The starting design is an 87-residue minibinder that lays two helices against a GyrI-like small molecule binding domain-containing protein.

Target: MPAKCRVNVCGFDPALVRGYVKTGVRALWWYLPDEIFEEFKVESGDKVKGKLLAVYNADAEKKDVGGEAFEWPTSKETGLAVVLPSETIVEHQLTAFHFLELVIEAIVKADGSVVEVYPGEERMSSKWWPEERMKLTYKVPFAAP

Starting binder: GETREERVRRLLKKFLRKLKAFREFQKEFGKRALKEFREEMKELREELGEITKEEAEEREKEFIKFLRADAARQLLDIYYDFMDKLQ

The predicted pose of the binder on its target:
């Protein structure tokens, strides 16, 4: 089984940057757990495969997603960030003050090889935001394009 | 194995490295975000005539508050990761 994570969404609020809405390219991401990055030698050009389990908003309100499969690219600039595609952002109305509960199942290396993350054993990753730490002082509503 | 003192030193070194990387990243990210925001406000003000100069200035103040709040949360993520591993 995979690495279980609950990560914060980072980046621009689409409602405040009209240019991103016009291009359809959104700059939202989350950071890989350190141990996953280090142990699996994640590099620019790799992709992270897994399943999205739930989305939490800035009020720590949970919405179950039921295990939606994903394969998301890593950011070239940091190597630690996983970039959220625009269709995922729109589907779940994501902003920089949301949290994603997910499992990382595999790393797809740039050369095409696939490395499974903890096959046969579910592990809690170092990236786990508990609900009591989710209440943030700043909320950003999702704006329609 | 690793002694407690060695573990604390390793975690502290990693934490400080992440803080340095975060500050460098945030400096470049903040510059690009603000540049793009100002370009959008200029379009709305000058080309489309949809907002006044004063409205653009107010929206910029809110955008800077957003960037600061986003940076603070990212910093808290780094800090909580370090503190949780010390336990």
């Amino acid at each position: 089984m995979p690495a279980k994570c609950r990560v914060n969404v980072c980046g621009f609020d689409p409602a405040l940057v009209r240019g991103y809405v016009k291009t359809g390219v959104r700059a939202l991401w989350w950071y890989l757990p350190d141990e996953i990055f280090e142990e699996f030698k994640v590099e620019s050009g790799d992709k992270v495969k897994g399943k999205l389990l739930a989305v939490y908003n800035a009020d720590a309100e949970k919405k179950d997603v039921g295990g939606e499969a994903f394969e998301w690219p890593t950011s070239k600039e940091t190597g630690l960030a996983v970039v959220l595609p625009s269709e995922t952002i729109v589907e779940h109305q994501l902003t920089a003050f949301h949290f994603l509960e997910l499992v990382i199942e595999a790393i797809v290396k740039a050369d095409g090889s696939v490395v499974e993350v903890y096959p046969g054993e579910e592990r809690m990753s170092s990236k786990w935001w508990p609900e009591e730490r989710m209440k943030l002082t700043y909320k950003v509503p999702f704006a329609a394009p | 194995g690793e002694t407690r003192e060695e573990r604390v030193r390793r975690l502290l070194k990693k934490f400080l490295r992440k803080l340095k990387a975060f500050r460098e990243f945030q400096k470049e990210f903040g510059k690009r975000a603000l540049k793009e925001f100002r370009e959008e406000m200029k379009e709305l003000r000058e080309e489309l005539g949809e907002i006044t100069k004063e409205e653009a200035e107010e929206r910029e103040k809110e955008f800077i508050k957003f960037l600061r709040a986003d940076a603070a949360r990212q910093l808290l993520d780094i800090y909580y990761d370090f503190m949780d591993k010390l336990q």

Binder helix 1 covers target F12 and W29, while helix 2 runs past target F97 and W129 toward D34. Most of this target surface is loop. All structures and binding changes here come from a computational model that assesses predicted interfaces, not from measurement.

Each variant is built on the best design so far, the template. Substituted positions are the binder's, and the residues they contact are the target's.

Problem 1. Binder R73 lies against target N8, F97 and F99 and hydrogen-bonds to backbone, D81 faces the like-charged D34, and D84 pairs with R133. What does R73L+D81E+D84N do?

Solution. Predicted affinity increases greatly, and this variant becomes the template. L73 packs against N8, F97 and W129, and N84 bonds to the S126 backbone. E81, though near acidic E35, gains a salt bridge to K127 and hydrogen bonds to S126 and the D34 backbone. Leucine plausibly suits the aromatic patch and glutamate's extra carbon extends its reach, but their contributions are not separated.

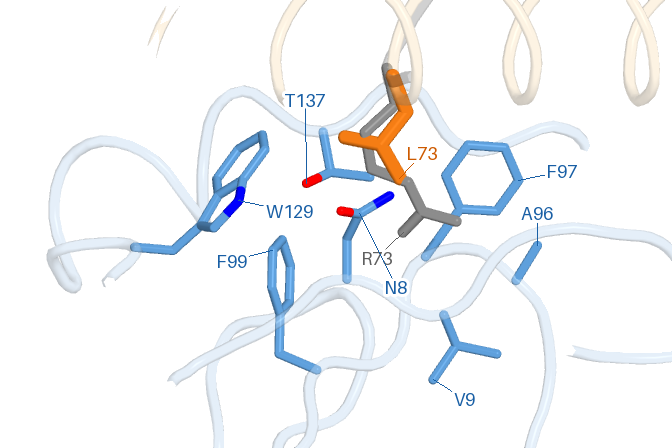
R73L near target N8, F97, F99 and W129, with the old side chain gray, the new one orange and target residues blue. Here and below, any dashes link polar atoms that lie close in one sampled model; some don't hold up in repeat predictions, and the text doesn't count them.

Problem 2. Binder D70 now only grazes target C10, G11 and F97, while Y80 rests on W129 and R133. How does D70Q+Y80L fare?

Solution. The predicted effect is positive, and both substitutions are kept. Q70 packs against all three neighbours and bonds to the G11 backbone, while L80 retains W129. A longer, neutral amide may fit this uncharged loop better than a carboxylate.

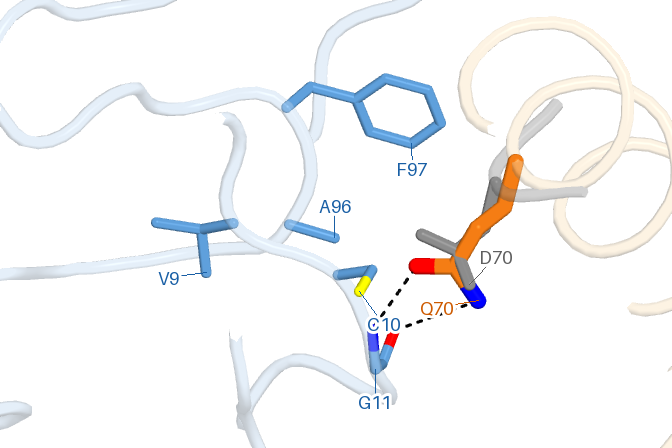
D70Q beside target C10, G11 and F97.

Problem 3. Binder K18 pairs with target D34, E36 brushes Y20, and F66 contacts F12, A96, F97, Y138 and V140. What follows from K18Y+E36D+F66M?

Solution. Predicted affinity decreases, so the template stands. Y18 trades the salt bridge for a hydrogen bond, and D36 bonds to Y20. M66 touches D13, F97 and Y138 but loses F12, A96 and V140, suggesting that a flexible chain fills this hydrophobic site less well than a ring.

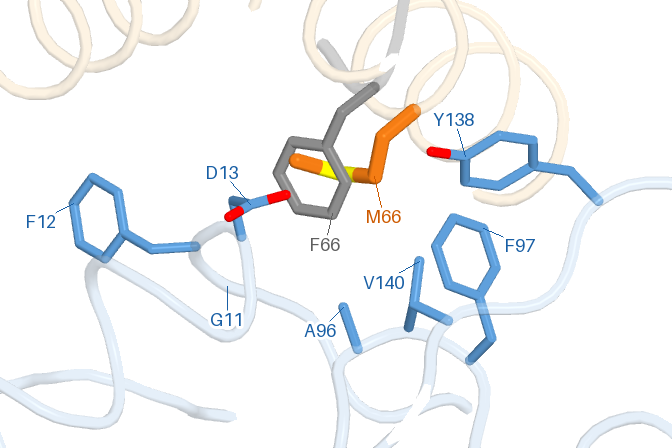
F66M among target F12, F97 and Y138.

Problem 4. Binder A72 has no steady partner, L73 contacts target N8, F97, W129 and L136, and E81 links D34, S126 and K127. What happens with A72L+L73R+E81D?

Solution. The predicted effect is strongly negative. L72 finds no partner, R73 gains hydrogen bonds but leaves F97, and D81 loses K127 and the D34 backbone. The shorter acid probably suffers repulsion from target D34 and E35 with little compensation.

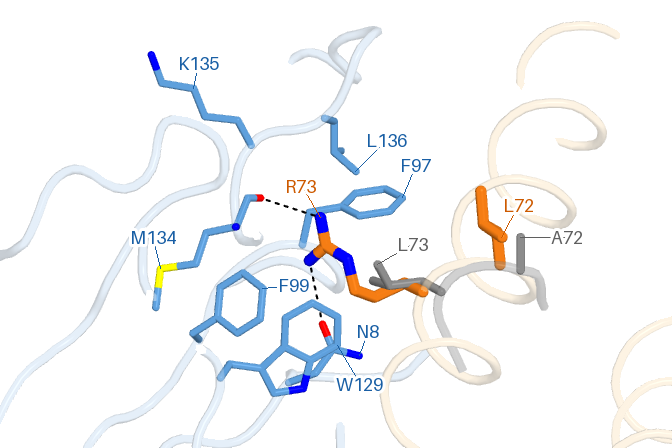
L73R and A72L with target N8, F97, W129 and L136.

Problem 5. Binder F25 touches target T78, E36 skims Y20, and F63 meets L16. What does F25R+E36L+F63V change?

Solution. Predicted affinity increases, and all three substitutions enter the template. R25 keeps T78 and hydrogen-bonds to Y31, while L36 settles against F12 and L16. These helix 1 gains seem to outweigh the packing lost by V63, which only brushes D13.

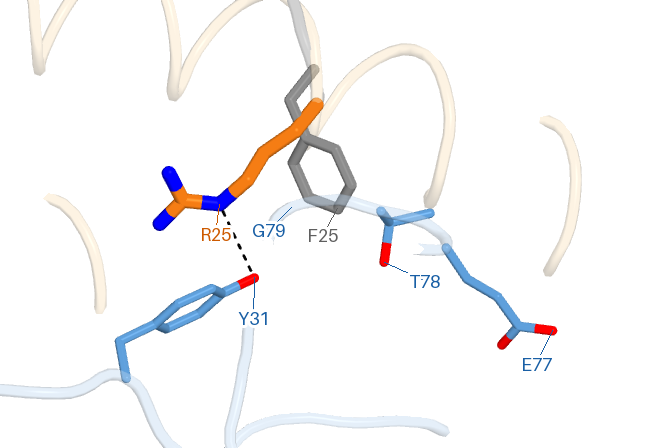
F25R near target Y31 and T78.

Problem 6. Binder E40 grazes target L16, D77 contacts N8 and W129, and both D77 and E81 pair with K127. How does E40L+D77Y+E81N compare?

Solution. This variant has a negative predicted effect. L40 packs against A15 and L16, and Y77 against K127 and W129, but N81 scarcely reaches S126. Losing both salt bridges to K127 likely costs more than the new packing returns.

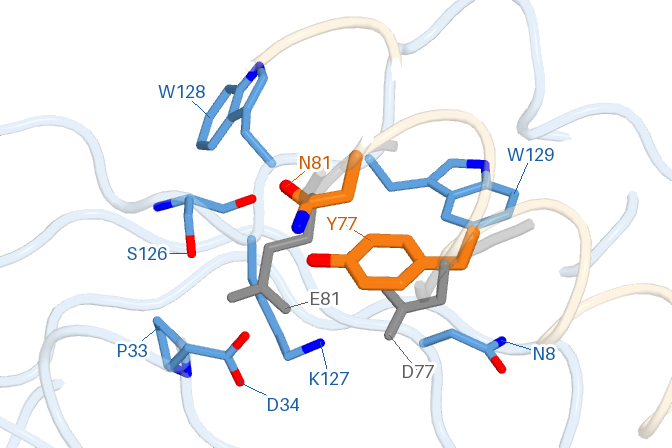
E81N and D77Y around target S126, K127 and W129.

Problem 7. Binder E81 bonds to target D34, S126 and K127, and N84 to the S126 backbone. What comes of E81R+N84F?

Solution. Predicted affinity decreases sharply. R81 pairs with D34 but brings positive charge beside K127, and F84 has no lasting contact. At this site of mixed charge, one new salt bridge apparently cannot replace the old network.

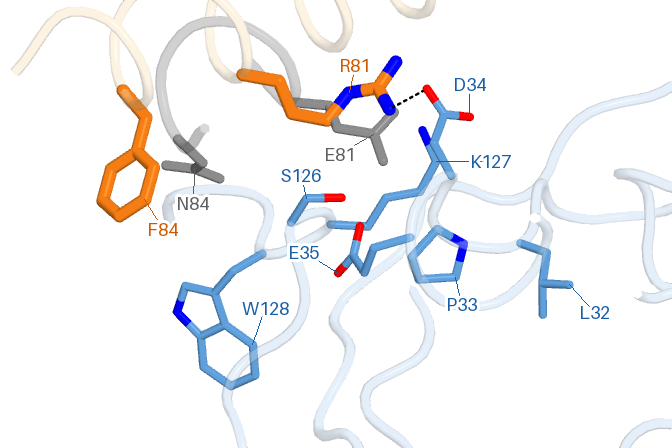
E81R and N84F with target D34, S126 and K127.

Problem 8. Binder F29 spans target G11, F12, W29 and T78, R32 pairs with E77, and L36 touches F12 and L16. What is the effect of F29Q+R32K+L36V?

Solution. The predicted effect is negative. Q29 keeps only T78, and neither K32 nor V36 holds a steady contact. Less hydrophobic cover over target F12 and the missing salt bridge are both plausible causes.

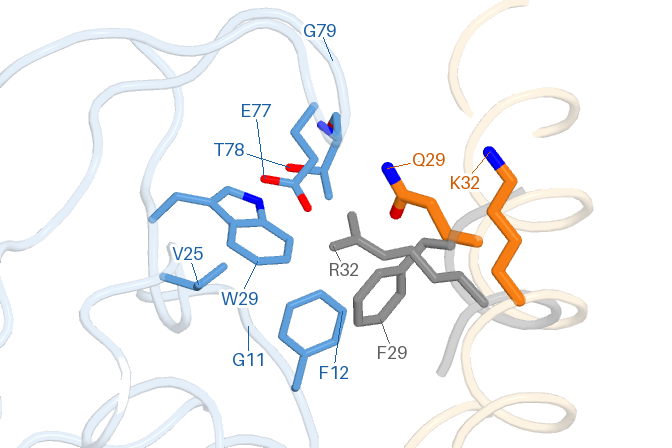
F29Q and R32K near target F12, W29, E77 and T78.

Problem 9. Binder A69 sits against target F97 and Y138, and E81 reaches K127, S126 and D34. How does A69D+E81D perform?

Solution. A large decrease in predicted affinity follows. D69 keeps only F97, while D81 bonds to S126 but again misses K127 and the D34 backbone. Placing a charge against aromatic rings may add to the cost of shortening the acid.

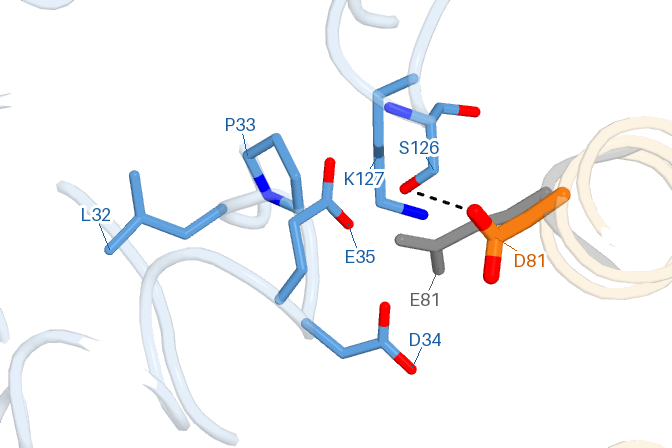
E81D beside target D34, E35, S126 and K127.

Problem 10. Binder E62 lightly touches target Y138, E81 bridges D34, S126 and K127, and K85 pairs with D34. What does E62P+E81Y+K85R yield?

Solution. The predicted effect is strongly negative. The binder cannot be placed reliably, so there are no new contacts to explain the result. Proline may disturb helix 2, and tyrosine lacks the charge to pair with K127.

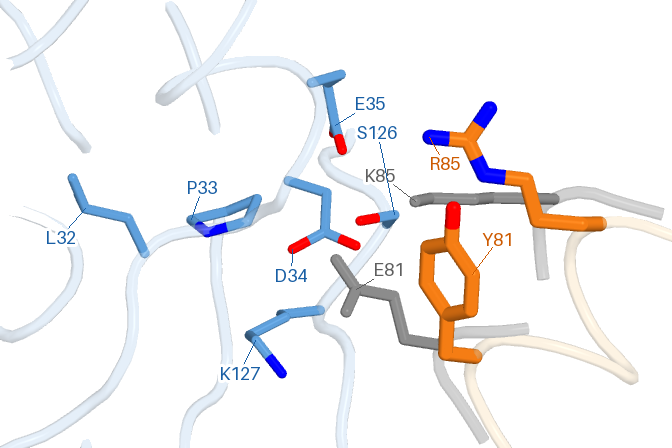
E81Y and K85R with target D34, S126 and K127.

Problem 11. Binder E28 lacks a steady partner, while L73 nestles among target N8, F97, W129 and L136. What about E28M+L73F?

Solution. Predicted affinity decreases. M28 just grazes E77 and T78, and F73 exchanges N8 for F99. Binder L76, D77 and K85 each lose a packing contact, so the bulkier ring may nudge helix 2 out of its fit.

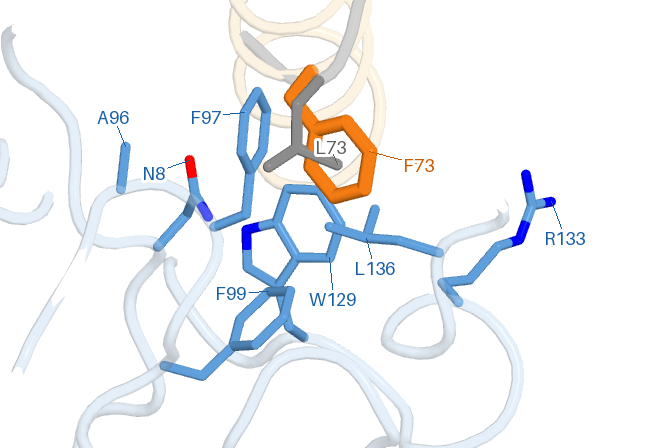
L73F among target F97, F99, W129 and L136.

Problem 12. With binder L73 on the target's F97 and W129 patch and E81 paired with K127, what does L73R+E81D do without A72L?

Solution. Again predicted affinity decreases steeply, so A72L is not needed for such a loss. R73 keeps leucine's partners and adds backbone hydrogen bonds, while D81 loses K127 and the D34 backbone. Burying arginine's charge may be costly, but E81D could account for much of the decline.

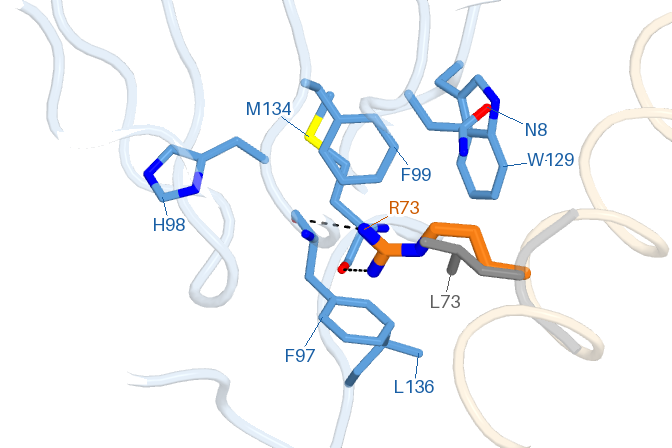
L73R near target F97, F99, W129 and M134.

Problem 13. Binder F66 lies among target F12, F97 and Y138, and D77 and E81 share K127. What results from F66Y+D77Y+E81P?

Solution. A strongly negative effect is predicted. Y66 retains most of the packing and bonds to the G11 and F12 backbone, but Y77 merely rests on K127 and W129, and P81 hardly meets S126. The lost salt bridges and a proline within the helix are the likelier causes.

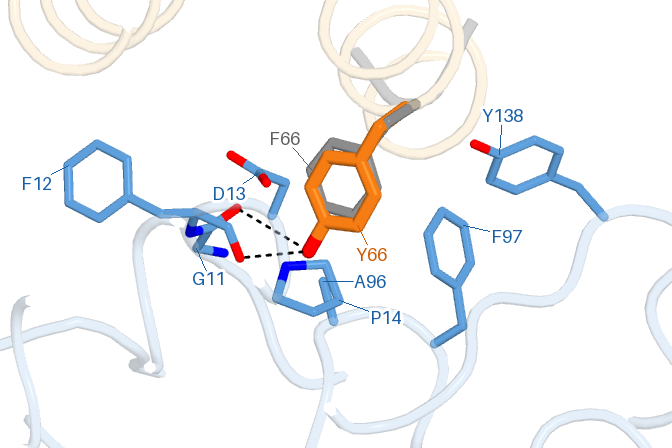
F66Y beside target G11, F12, F97 and Y138.

Problem 14. Binder R32 pairs with target E77, Q70 bonds to the G11 backbone, and Q74 bonds to N8. How does R32H+Q70N+Q74F turn out?

Solution. Predicted affinity decreases greatly. H32 has no stable partner, N70 only skims G11 and F97, and F74 packs against C10 and Y31 without the hydrogen bond. These positions seem to need both polarity and reach.

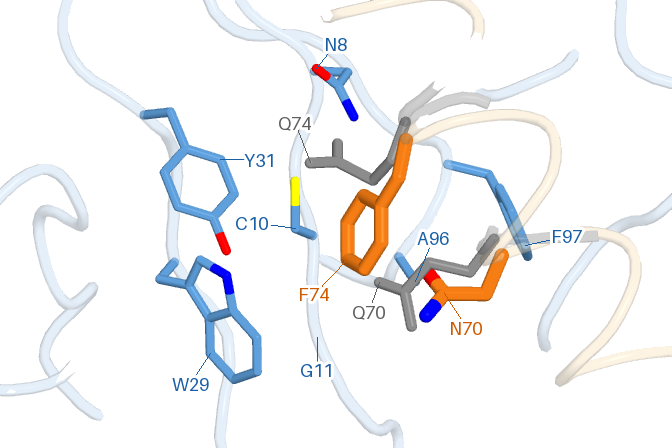
Q70N and Q74F near target N8, C10, G11 and Y31.

Problem 15. Binder L76 leans on target W129 and R133, and K85 forms a salt bridge with D34. What does L76E+K85D do?

Solution. Predicted affinity is essentially unchanged, and the template stays. E76 keeps W129 and pairs with R133, whereas D85 faces the like charges of D34 and E35. A gain and a loss may cancel.

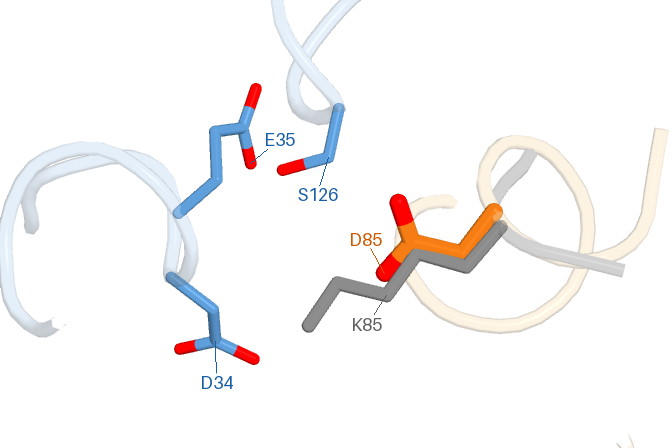
K85D beside target D34, E35 and S126.

Problem 16. Binder E28 makes no steady contact, L36 covers target F12 and L16, and L80 touches W129. What happens with E28L+L36W+L80A?

Solution. The predicted effect is large and negative. The binder shifts, none of the new residues holds a contact, and binder R25 loses target Y31. Tryptophan may be too bulky for its site, and alanine too short to reach W129.

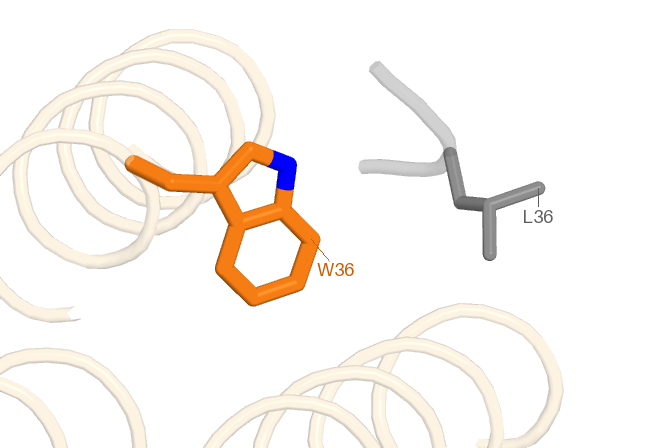
L36W, with the old binder laid onto the new pose.

The best design overall is variant 5, which carries F25R+E36L+F63V+D70Q+R73L+Y80L+D81E+D84N. Its interface is confidently modelled, and its predicted affinity is far above that of the start.

Final binder: GETREERVRRLLKKFLRKLKAFRERQKEFGKRALKLFREEMKELREELGEITKEEAEEREKEVIKFLRAQAALQLLDIYLEFMNKLQ

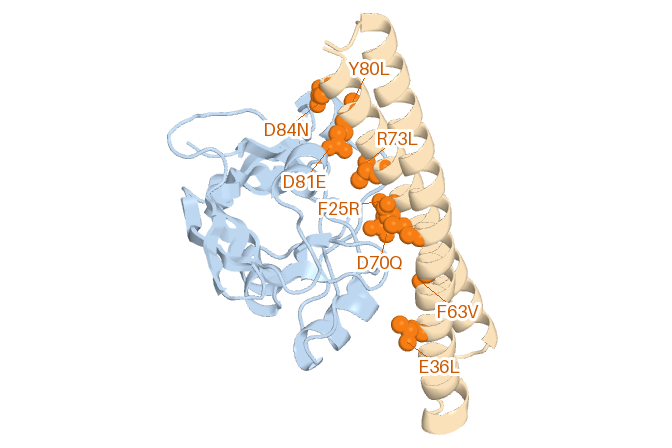
The final complex, with the target pale blue, the binder pale orange and side chains that differ from the start as orange spheres.

Because substitutions always come in groups here, preferences at single positions remain inferences. The predictions favor a hydrophobic centre of well-matched size: binder F29 and L36 over target F12, F66 and A69 against F97 and Y138, and L73 and L80 on W129. Around it they favor long polar side chains, with binder R25 reaching target Y31, R32 reaching E77, Q70 the G11 backbone and Q74 N8.

Near the end of helix 2, they favor binder D77 and E81 paired with target K127, and N84 bonded to the S126 backbone. Glutamate at 81 is the most consistent preference, since every variant replacing it loses predicted affinity, even with aspartate. The predictions argue against shortening these polar side chains, putting charge on the aromatic patch, swapping the leucines at 36 and 73 for rings, or introducing proline into helix 2.